Interviewer: The target is a bacterial DUF1653 domain-containing protein: MAQQEIKPGKKYRHFKGNEYLVLHIAKHSETMEDLVVYQALYGEGGIWVRPLSMFTEKVEINGQLISRFEECL

The starting binder is a nanobody: EVQLVESGGGVVQPGGSLRLSCAASGFTVSNVMMYWYRQAAGIERELIASIGVGGFRFYADSVKGRFTISRDNSENTMYLQMNSLRAEDTGLYYCVKADPNGPDSDEPNEYDHWGQGTLVTVSS

Predicted complex (target, then binder):
């Protein structure tokens, strides 16, 4: 199945409820792995990085598969 | 100093209702993500509900439609309204506070603060 497309400029929500703005999709300069650069829309507005595969991953919570992040519409 | 004090647990019949409270001090409840976890005997801790800074709420499928997480900034308190209680809802319910400046994580981490828990018993 095709992976979820992650769009810079769009907001995404972690399943627990906090929201982030995706700023860029970057590449790791040595491994060429795609990385999502995203900014918290809470607190001090920290900027975080996570591999694209992990950002788009479904995770098992209480025996159920849930998208780690979903686009805010 | 961060403190979380749960209350409102007790013994209730199936189909009944309880409201759990988590009185907070040392931080403002609306500025951080907060959670309710439950632990029944012999079972791993279960994420029941969470509320994000922007007010978005998550519920485990097992409680969706029956439980409501909320918070009241004037009382600096988070709540869990539990309706239509079932025997499987029996357990120790923990209030948990996330790091206000950390990213969301899937699982509890070392920067989370946990209350002592309040016991809910649903007896048939």
């Amino acid at each position: 199945m095709a992976q979820q497309e992650i769009k810079p400029g769009k907001k995404y929500r972690h399943f627990k409820g906090n929201e982030y703005l995706v700023l860029h999709i970057a590449k790791h300069s040595e491994t060429m792995e795609d990385l999502v650069v995203y900014q918290a829309l809470y607190g001090e507005g920290g900027i975080w990085v996570r591999p694209l595969s992990m950002f788009t991953e479904k995770v098992e919570i209480n025996g159920q598969l849930i998208s780690r992040f979903e686009e805010c519409l | 100093e961060v403190q979380l004090v749960e209350s409102g647990g007790g013994v209730v019949q199936p189909g009944g209702s309880l409201r759990l409270s988590c009185a907070a001090s040392g931080f403002t409840v609306s500025n951080v993500m907060m959670y309710w976890y439950r632990q029944a005997a012999g079972i791993e801790r279960e994420l029941i509900a969470s509320i994000g800074v922007g007010g978005f709420r998550f519920y485990a499928d097992s409680v969706k439609g029956r439980f409501t997480i909320s918070r009241d900034n004037s009382e600096n308190t988070m709540y869990l309204q539990m309706n239509s209680l079932r025997a499987e809802d029996t357990g120790l319910y923990y209030c948990v506070k996330a790091d206000p400046n950390g990213p969301d994580s899937d699982e509890p981490n070392e920067y989370d603060h946990w209350g002592q828990g309040t016991l809910v018993t649903v007896s048939s």

Where do they meet?

Designer: All structures and binding effects here are model predictions, and experiments might show otherwise. Numbering runs sequentially along each chain, without an antibody scheme.

The site centres on target residues R13 to Y20. Binder M33 and Y35 in CDR1, framework L47, and S50 and F58 in CDR2 gather around target K16, while binder F56 lies against target R13 and G17. From CDR3, D104 hydrogen-bonds to target N18 and Y20, and D106 forms a salt bridge with target R68.

Interviewer: We call the best design so far the reference. Is the predicted effect of V53L on affinity positive, negative or null?

Designer: Negative. Binder V53, in CDR2, rests against target Y42 and makes a backbone hydrogen bond to target N18. The leucine variant has no reliable pose, so I can only infer that the longer side chain fits poorly.

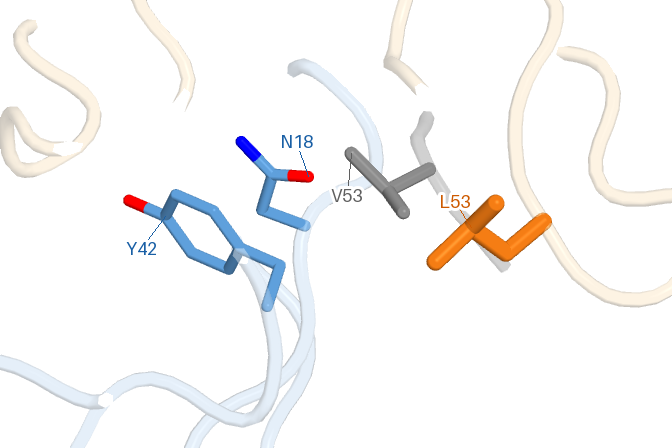
V53L beside target N18 and Y42, with the old side chain gray, the new one orange and target residues blue. Throughout, dashed lines are the polar contacts of just the one model drawn; the text goes by what most predictions agree on, which may be fewer bonds.

Interviewer: Does S50F/E107L bind more tightly than the reference?

Designer: No, less tightly, by prediction. Binder S50 touches target K16 and hydrogen-bonds to its backbone, while E107 in CDR3 only grazes target K16 and I61. The variant's placement is uncertain. Trading the serine hydroxyl for a bulky ring may hurt, but either change could be responsible.

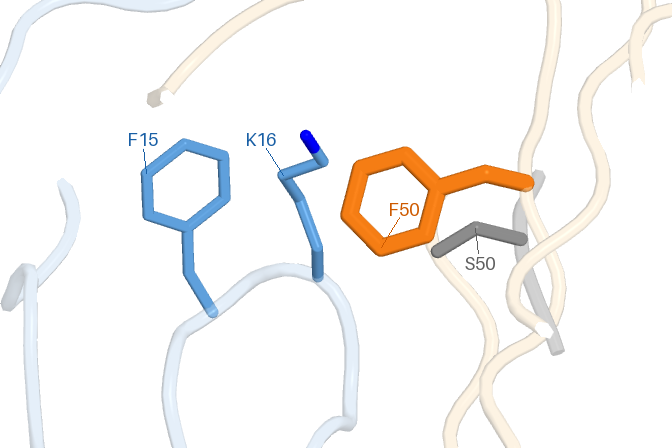
S50F with target F15 and K16.

Interviewer: What is the modelled effect of S50Q?

Designer: Negative, strongly so, and no dependable pose emerges. Glutamine can hydrogen-bond but reaches much farther than serine. Together with the phenylalanine variant, this suggests there is little room beside the backbone of target K16.

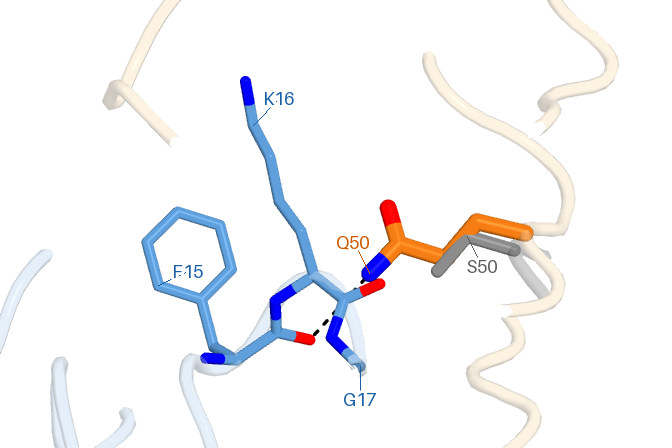
S50Q with target F15, K16 and G17.

Interviewer: Tell me whether G54S/E107Y binds more tightly or more loosely.

Designer: More tightly in the predictions, so it becomes the reference. G54 in CDR2 has no steady contact, whereas serine hydrogen-bonds to target E19. Binder Y107 lies against target I61 and hydrogen-bonds to the backbone of target E60, where glutamate only skims the surface. Binder D106 also settles against target R68. Both new side chains find suitable partners, so neither gets sole credit.

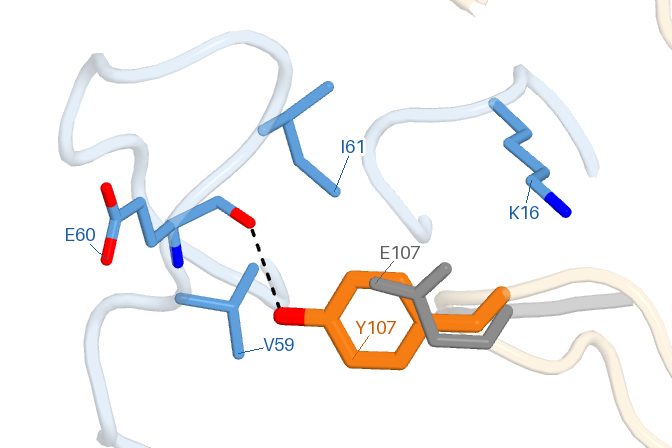
E107Y with target K16, V59, E60 and I61.

Interviewer: Is F56S/G102S positive, negative or null for affinity?

Designer: Negative, as computed. Binder S56 still touches target R13 and G17 and adds hydrogen bonds to target R13 and E19. Position 102 in CDR3 keeps its backbone bond to target Y42, while binder F58 loses contact with target K16. The new polar bonds may not repay the loss of an aromatic face, though G102S could contribute.

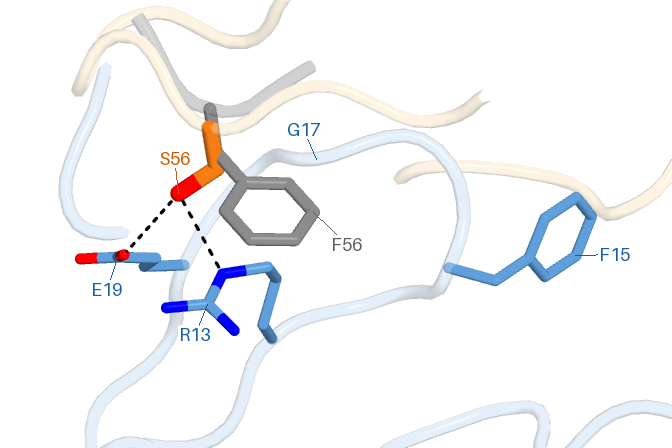
F56S with target R13, F15, G17 and E19.

Interviewer: Does D104G/D106F bind more tightly than the reference?

Designer: No, it is predicted to bind far less tightly. Binder D104 hydrogen-bonds to target N18 and Y20, and binder D106 bonds to target H14 and pairs with the positive charge of target R68. Glycine and phenylalanine supply no carboxylate, and the variant cannot be placed reliably. That polar network probably anchors CDR3, although each aspartate's share is unknown.

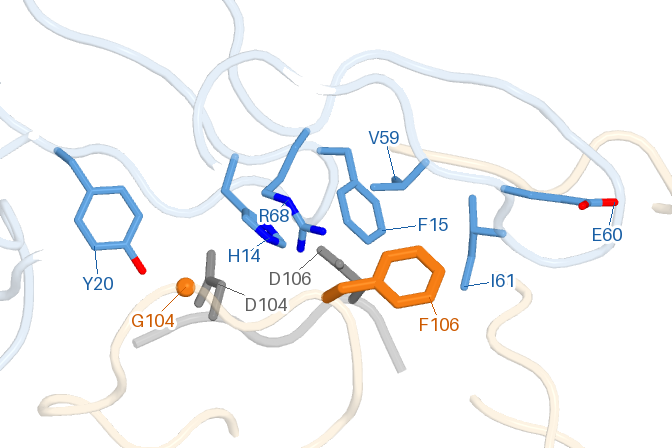
D104G/D106F with target H14, F15, Y20, V59, E60, I61 and R68.

Interviewer: What does G102R do to predicted binding?

Designer: Weakens it. The backbone bond to target Y42 persists, and the arginine side chain adds no contact. Elsewhere, binder Y107 and Y111 gain hydrogen bonds to target K16, binder S50 and F58 stop packing against it, and binder V53 loses its bond to target N18. That rearrangement may be the cost.

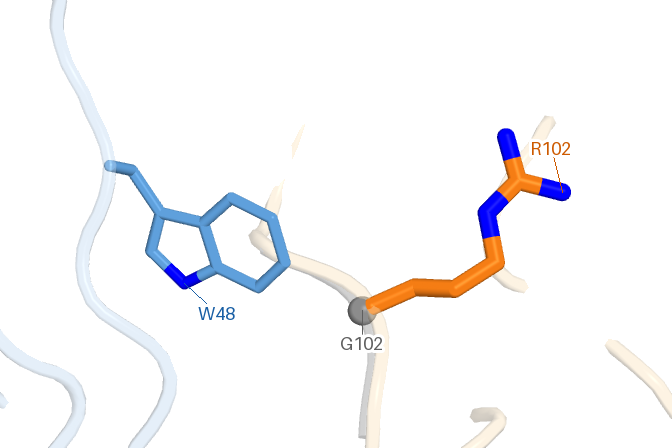
G102R with target W48.

Interviewer: Does S54Y bind more tightly or more loosely?

Designer: Far more loosely, the model predicts. Binder S54 offers a short hydroxyl side chain to target E19. Tyrosine carries its hydroxyl beyond a large ring that may not fit, but there is no trustworthy pose to confirm this.

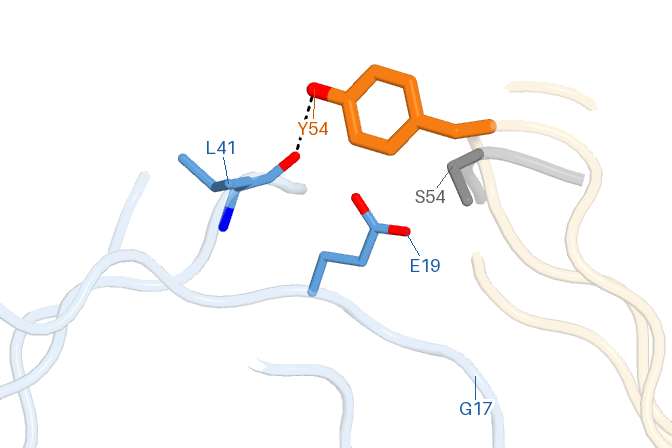
S54Y with target G17, E19 and L41.

Interviewer: Is the expected effect of M33A/Y107G positive, negative or null?

Designer: About null, and the reference stays. Binder A33 only brushes target K16, G17 and N18, which methionine covers. Binder G107 gives up target E60 and I61 for a backbone bond to target K16. Other contacts shift too: binder V53 lets go of target N18 and Y42, while binder D104 gains a bond to target Y20. Gains may offset losses, but the contacts do not clearly explain the tie.

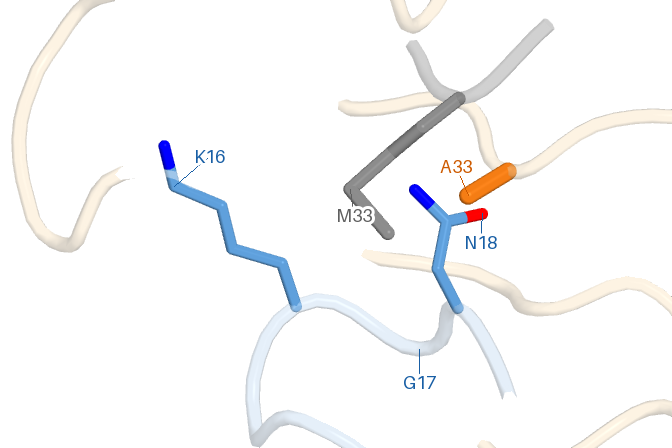
M33A with target K16, G17 and N18.

Interviewer: Does I51V/F56R bind more tightly than the reference?

Designer: No, far less tightly in the model, with no settled pose. Binder I51, in CDR2, hardly reaches target K16, whereas binder F56 lies on target R13. An arginine there could repel R13, though an effect of I51V on the loop's support cannot be excluded.

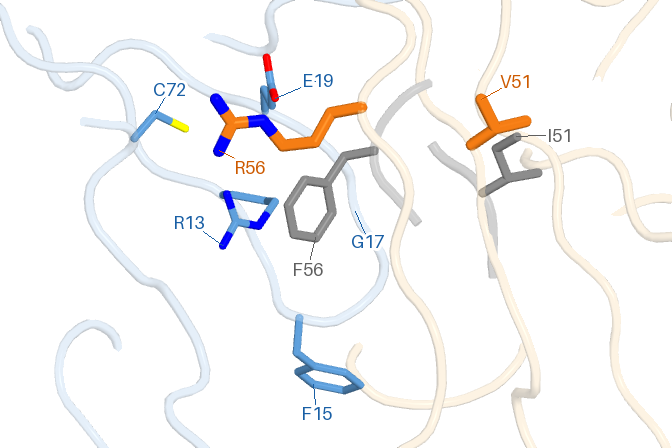
I51V/F56R with target R13, F15, G17, E19 and C72.

Interviewer: What is the predicted effect of G102R/Y111N?

Designer: Positive, and both changes carry forward. Binder R102 keeps the backbone bond to target Y42, position 111 in CDR3 has no steady contact before or after, and binder N101 loses its hold on target E44. These contacts do not explain the gain. Since G102R alone does worse against the same reference, Y111N helps when R102 is present, perhaps by avoiding the rearrangement in which Y111 reaches target K16.

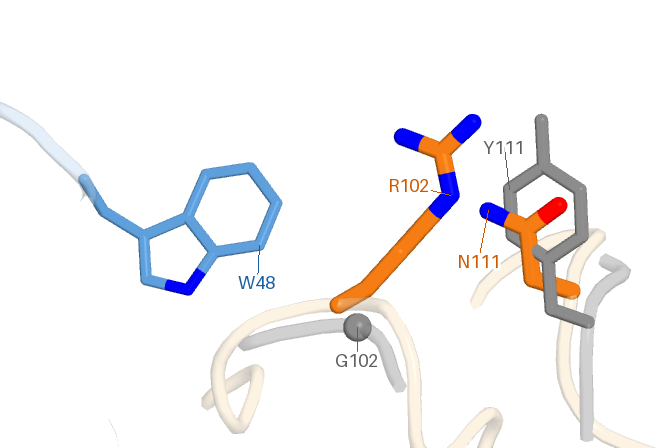
G102R/Y111N with target W48.

Interviewer: Tell me whether F56Q binds more tightly or more loosely than this reference.

Designer: Far more loosely, by prediction. Glutamine still touches target R13 and G17, but binder S54 loses its bond to target E19. This round isolates position 56. I infer that a flat ring suits the arginine and glycine surface better than a flexible polar chain does, and may steady CDR2.

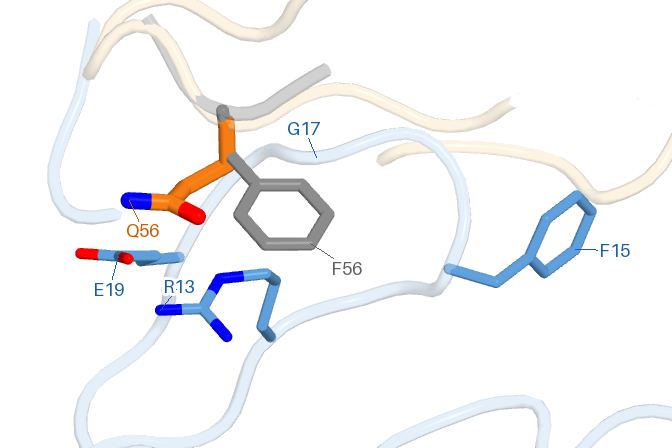
F56Q with target R13, F15, G17 and E19.

Interviewer: Is S105R/D106S positive, negative or null?

Designer: Strongly negative for computed affinity. Position 105 in CDR3 keeps its backbone bond to target K16. Binder S106 retains only target F15, losing H14, V59 and the R68 salt bridge, and binder Y107 comes away from target E60 and I61. The missing negative charge is a likely cause, though the added arginine may also hurt.

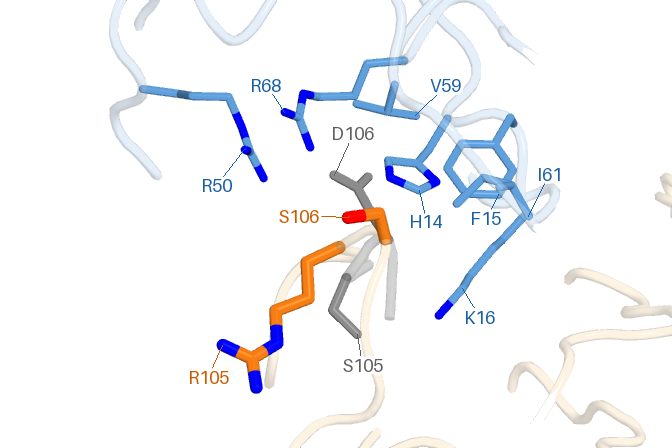
S105R/D106S with target H14, F15, K16, R50, V59, I61 and R68.

Interviewer: Does P100Q/S105Y bind more tightly than the reference?

Designer: No, it is expected to bind far less tightly. In CDR3, position 100 loses a faint touch on target Y42 and G43, and position 105 keeps its backbone bond to target K16. Binder P103 gains contact with target Y20, but binder D104 loses its bond to the backbone of target N18. Removing a rigid proline or enlarging the serine could distort the loop.

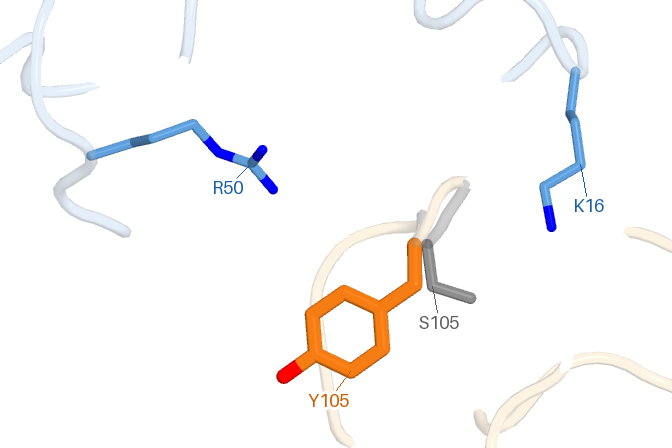
S105Y with target K16 and R50.

Interviewer: Briefly, what is the modelled effect of F56Q/P103Y?

Designer: Strongly negative, with no credible pose. In the reference, binder F56 covers target R13 and G17, and binder P103 sits against target W48. F56Q is already very costly alone, so this says little about P103Y.

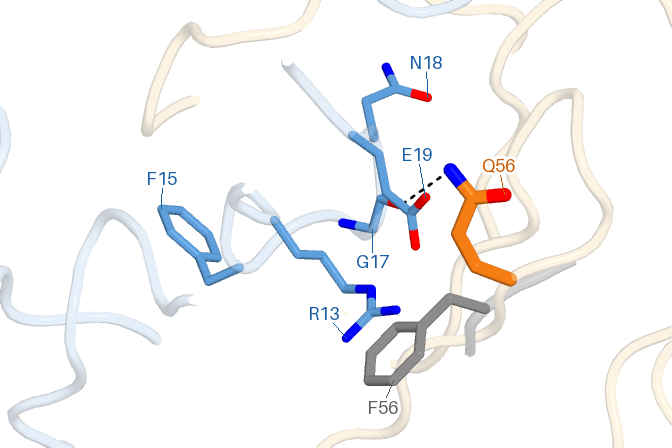
F56Q with target R13, F15, G17, N18 and E19.

Interviewer: Does Y35L bind more tightly or more loosely?

Designer: More tightly, as predicted, and it becomes the reference. In the preceding reference, binder Y35 only grazes target K16, whereas leucine packs against it. A compact hydrophobic side chain may better fit the lysine's hydrocarbon stem, even though binder L47 loses contact with target I61.

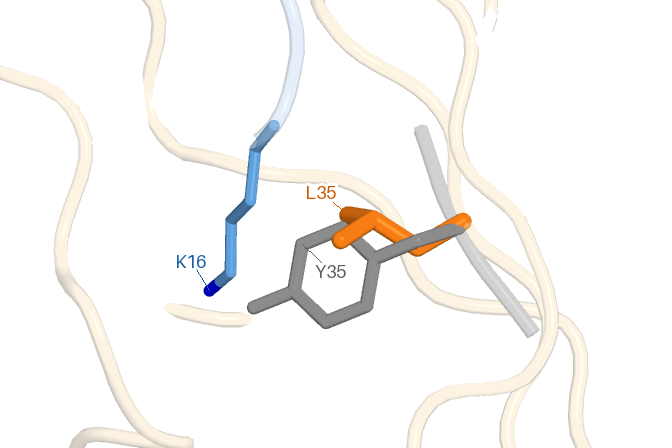
Y35L with target K16.

Interviewer: Is the predicted effect of F58Y/Y107R positive, negative or null?

Designer: Negative. Binder Y58 keeps target F15 and K16 but loses I66. Binder R107 gives up target E60 and I61 and scarcely meets K16. Both changes add polarity near target isoleucines, which may weaken hydrophobic packing, but their effects cannot be separated.

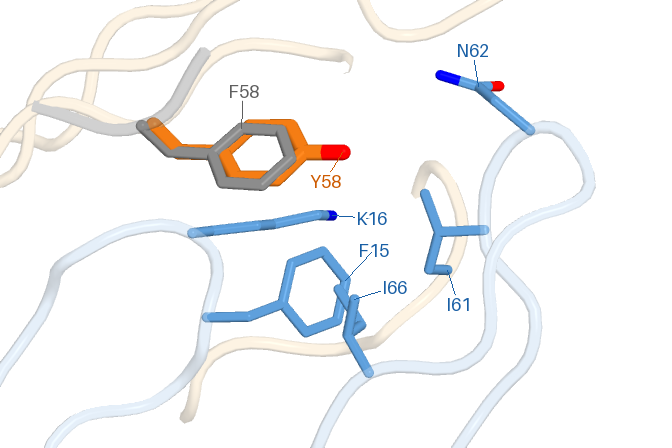
F58Y with target F15, K16, I61, N62 and I66.

Interviewer: Which design ranks best overall?

Designer: The one carrying Y35L/G54S/G102R/E107Y/Y111N. Its modelled interface is confident, and it is predicted to bind far better than the start: EVQLVESGGGVVQPGGSLRLSCAASGFTVSNVMMLWYRQAAGIERELIASIGVSGFRFYADSVKGRFTISRDNSENTMYLQMNSLRAEDTGLYYCVKADPNRPDSDYPNENDHWGQGTLVTVSS

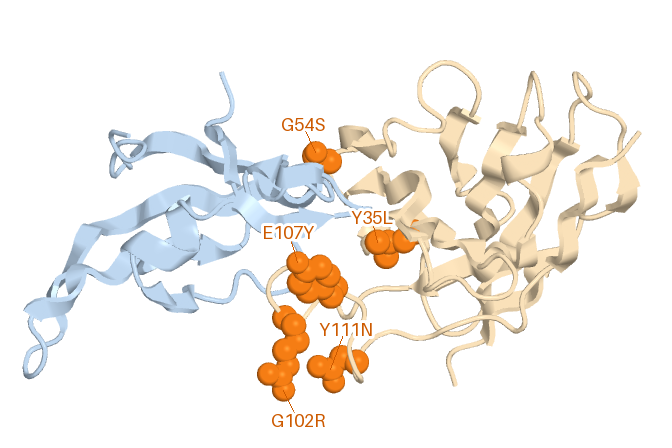
The final complex, with the target pale blue, the binder pale orange and side chains that differ from the start as orange spheres.

Interviewer: What does this target want from a binder?

Designer: The predictions favor aspartates at binder 104 and 106, facing target H14, N18, Y20 and R68, and phenylalanine at binder 56, over target R13 and G17. Around target K16, they favor a small serine at binder 50 and hydrophobic leucine at 35, with F58 retained. Binder S54 and Y107 help as a pair, reaching target E19, E60 and I61, although Y107 can be lost alongside M33A at little cost. Binder R102 is favored only together with N111.

They disfavor the larger side chains tried at binder 50, 53 and 54, polar or charged replacements for F56, and variants that remove the CDR3 aspartates. Bulk at binder 105 is also suspect, though it appears only with other changes.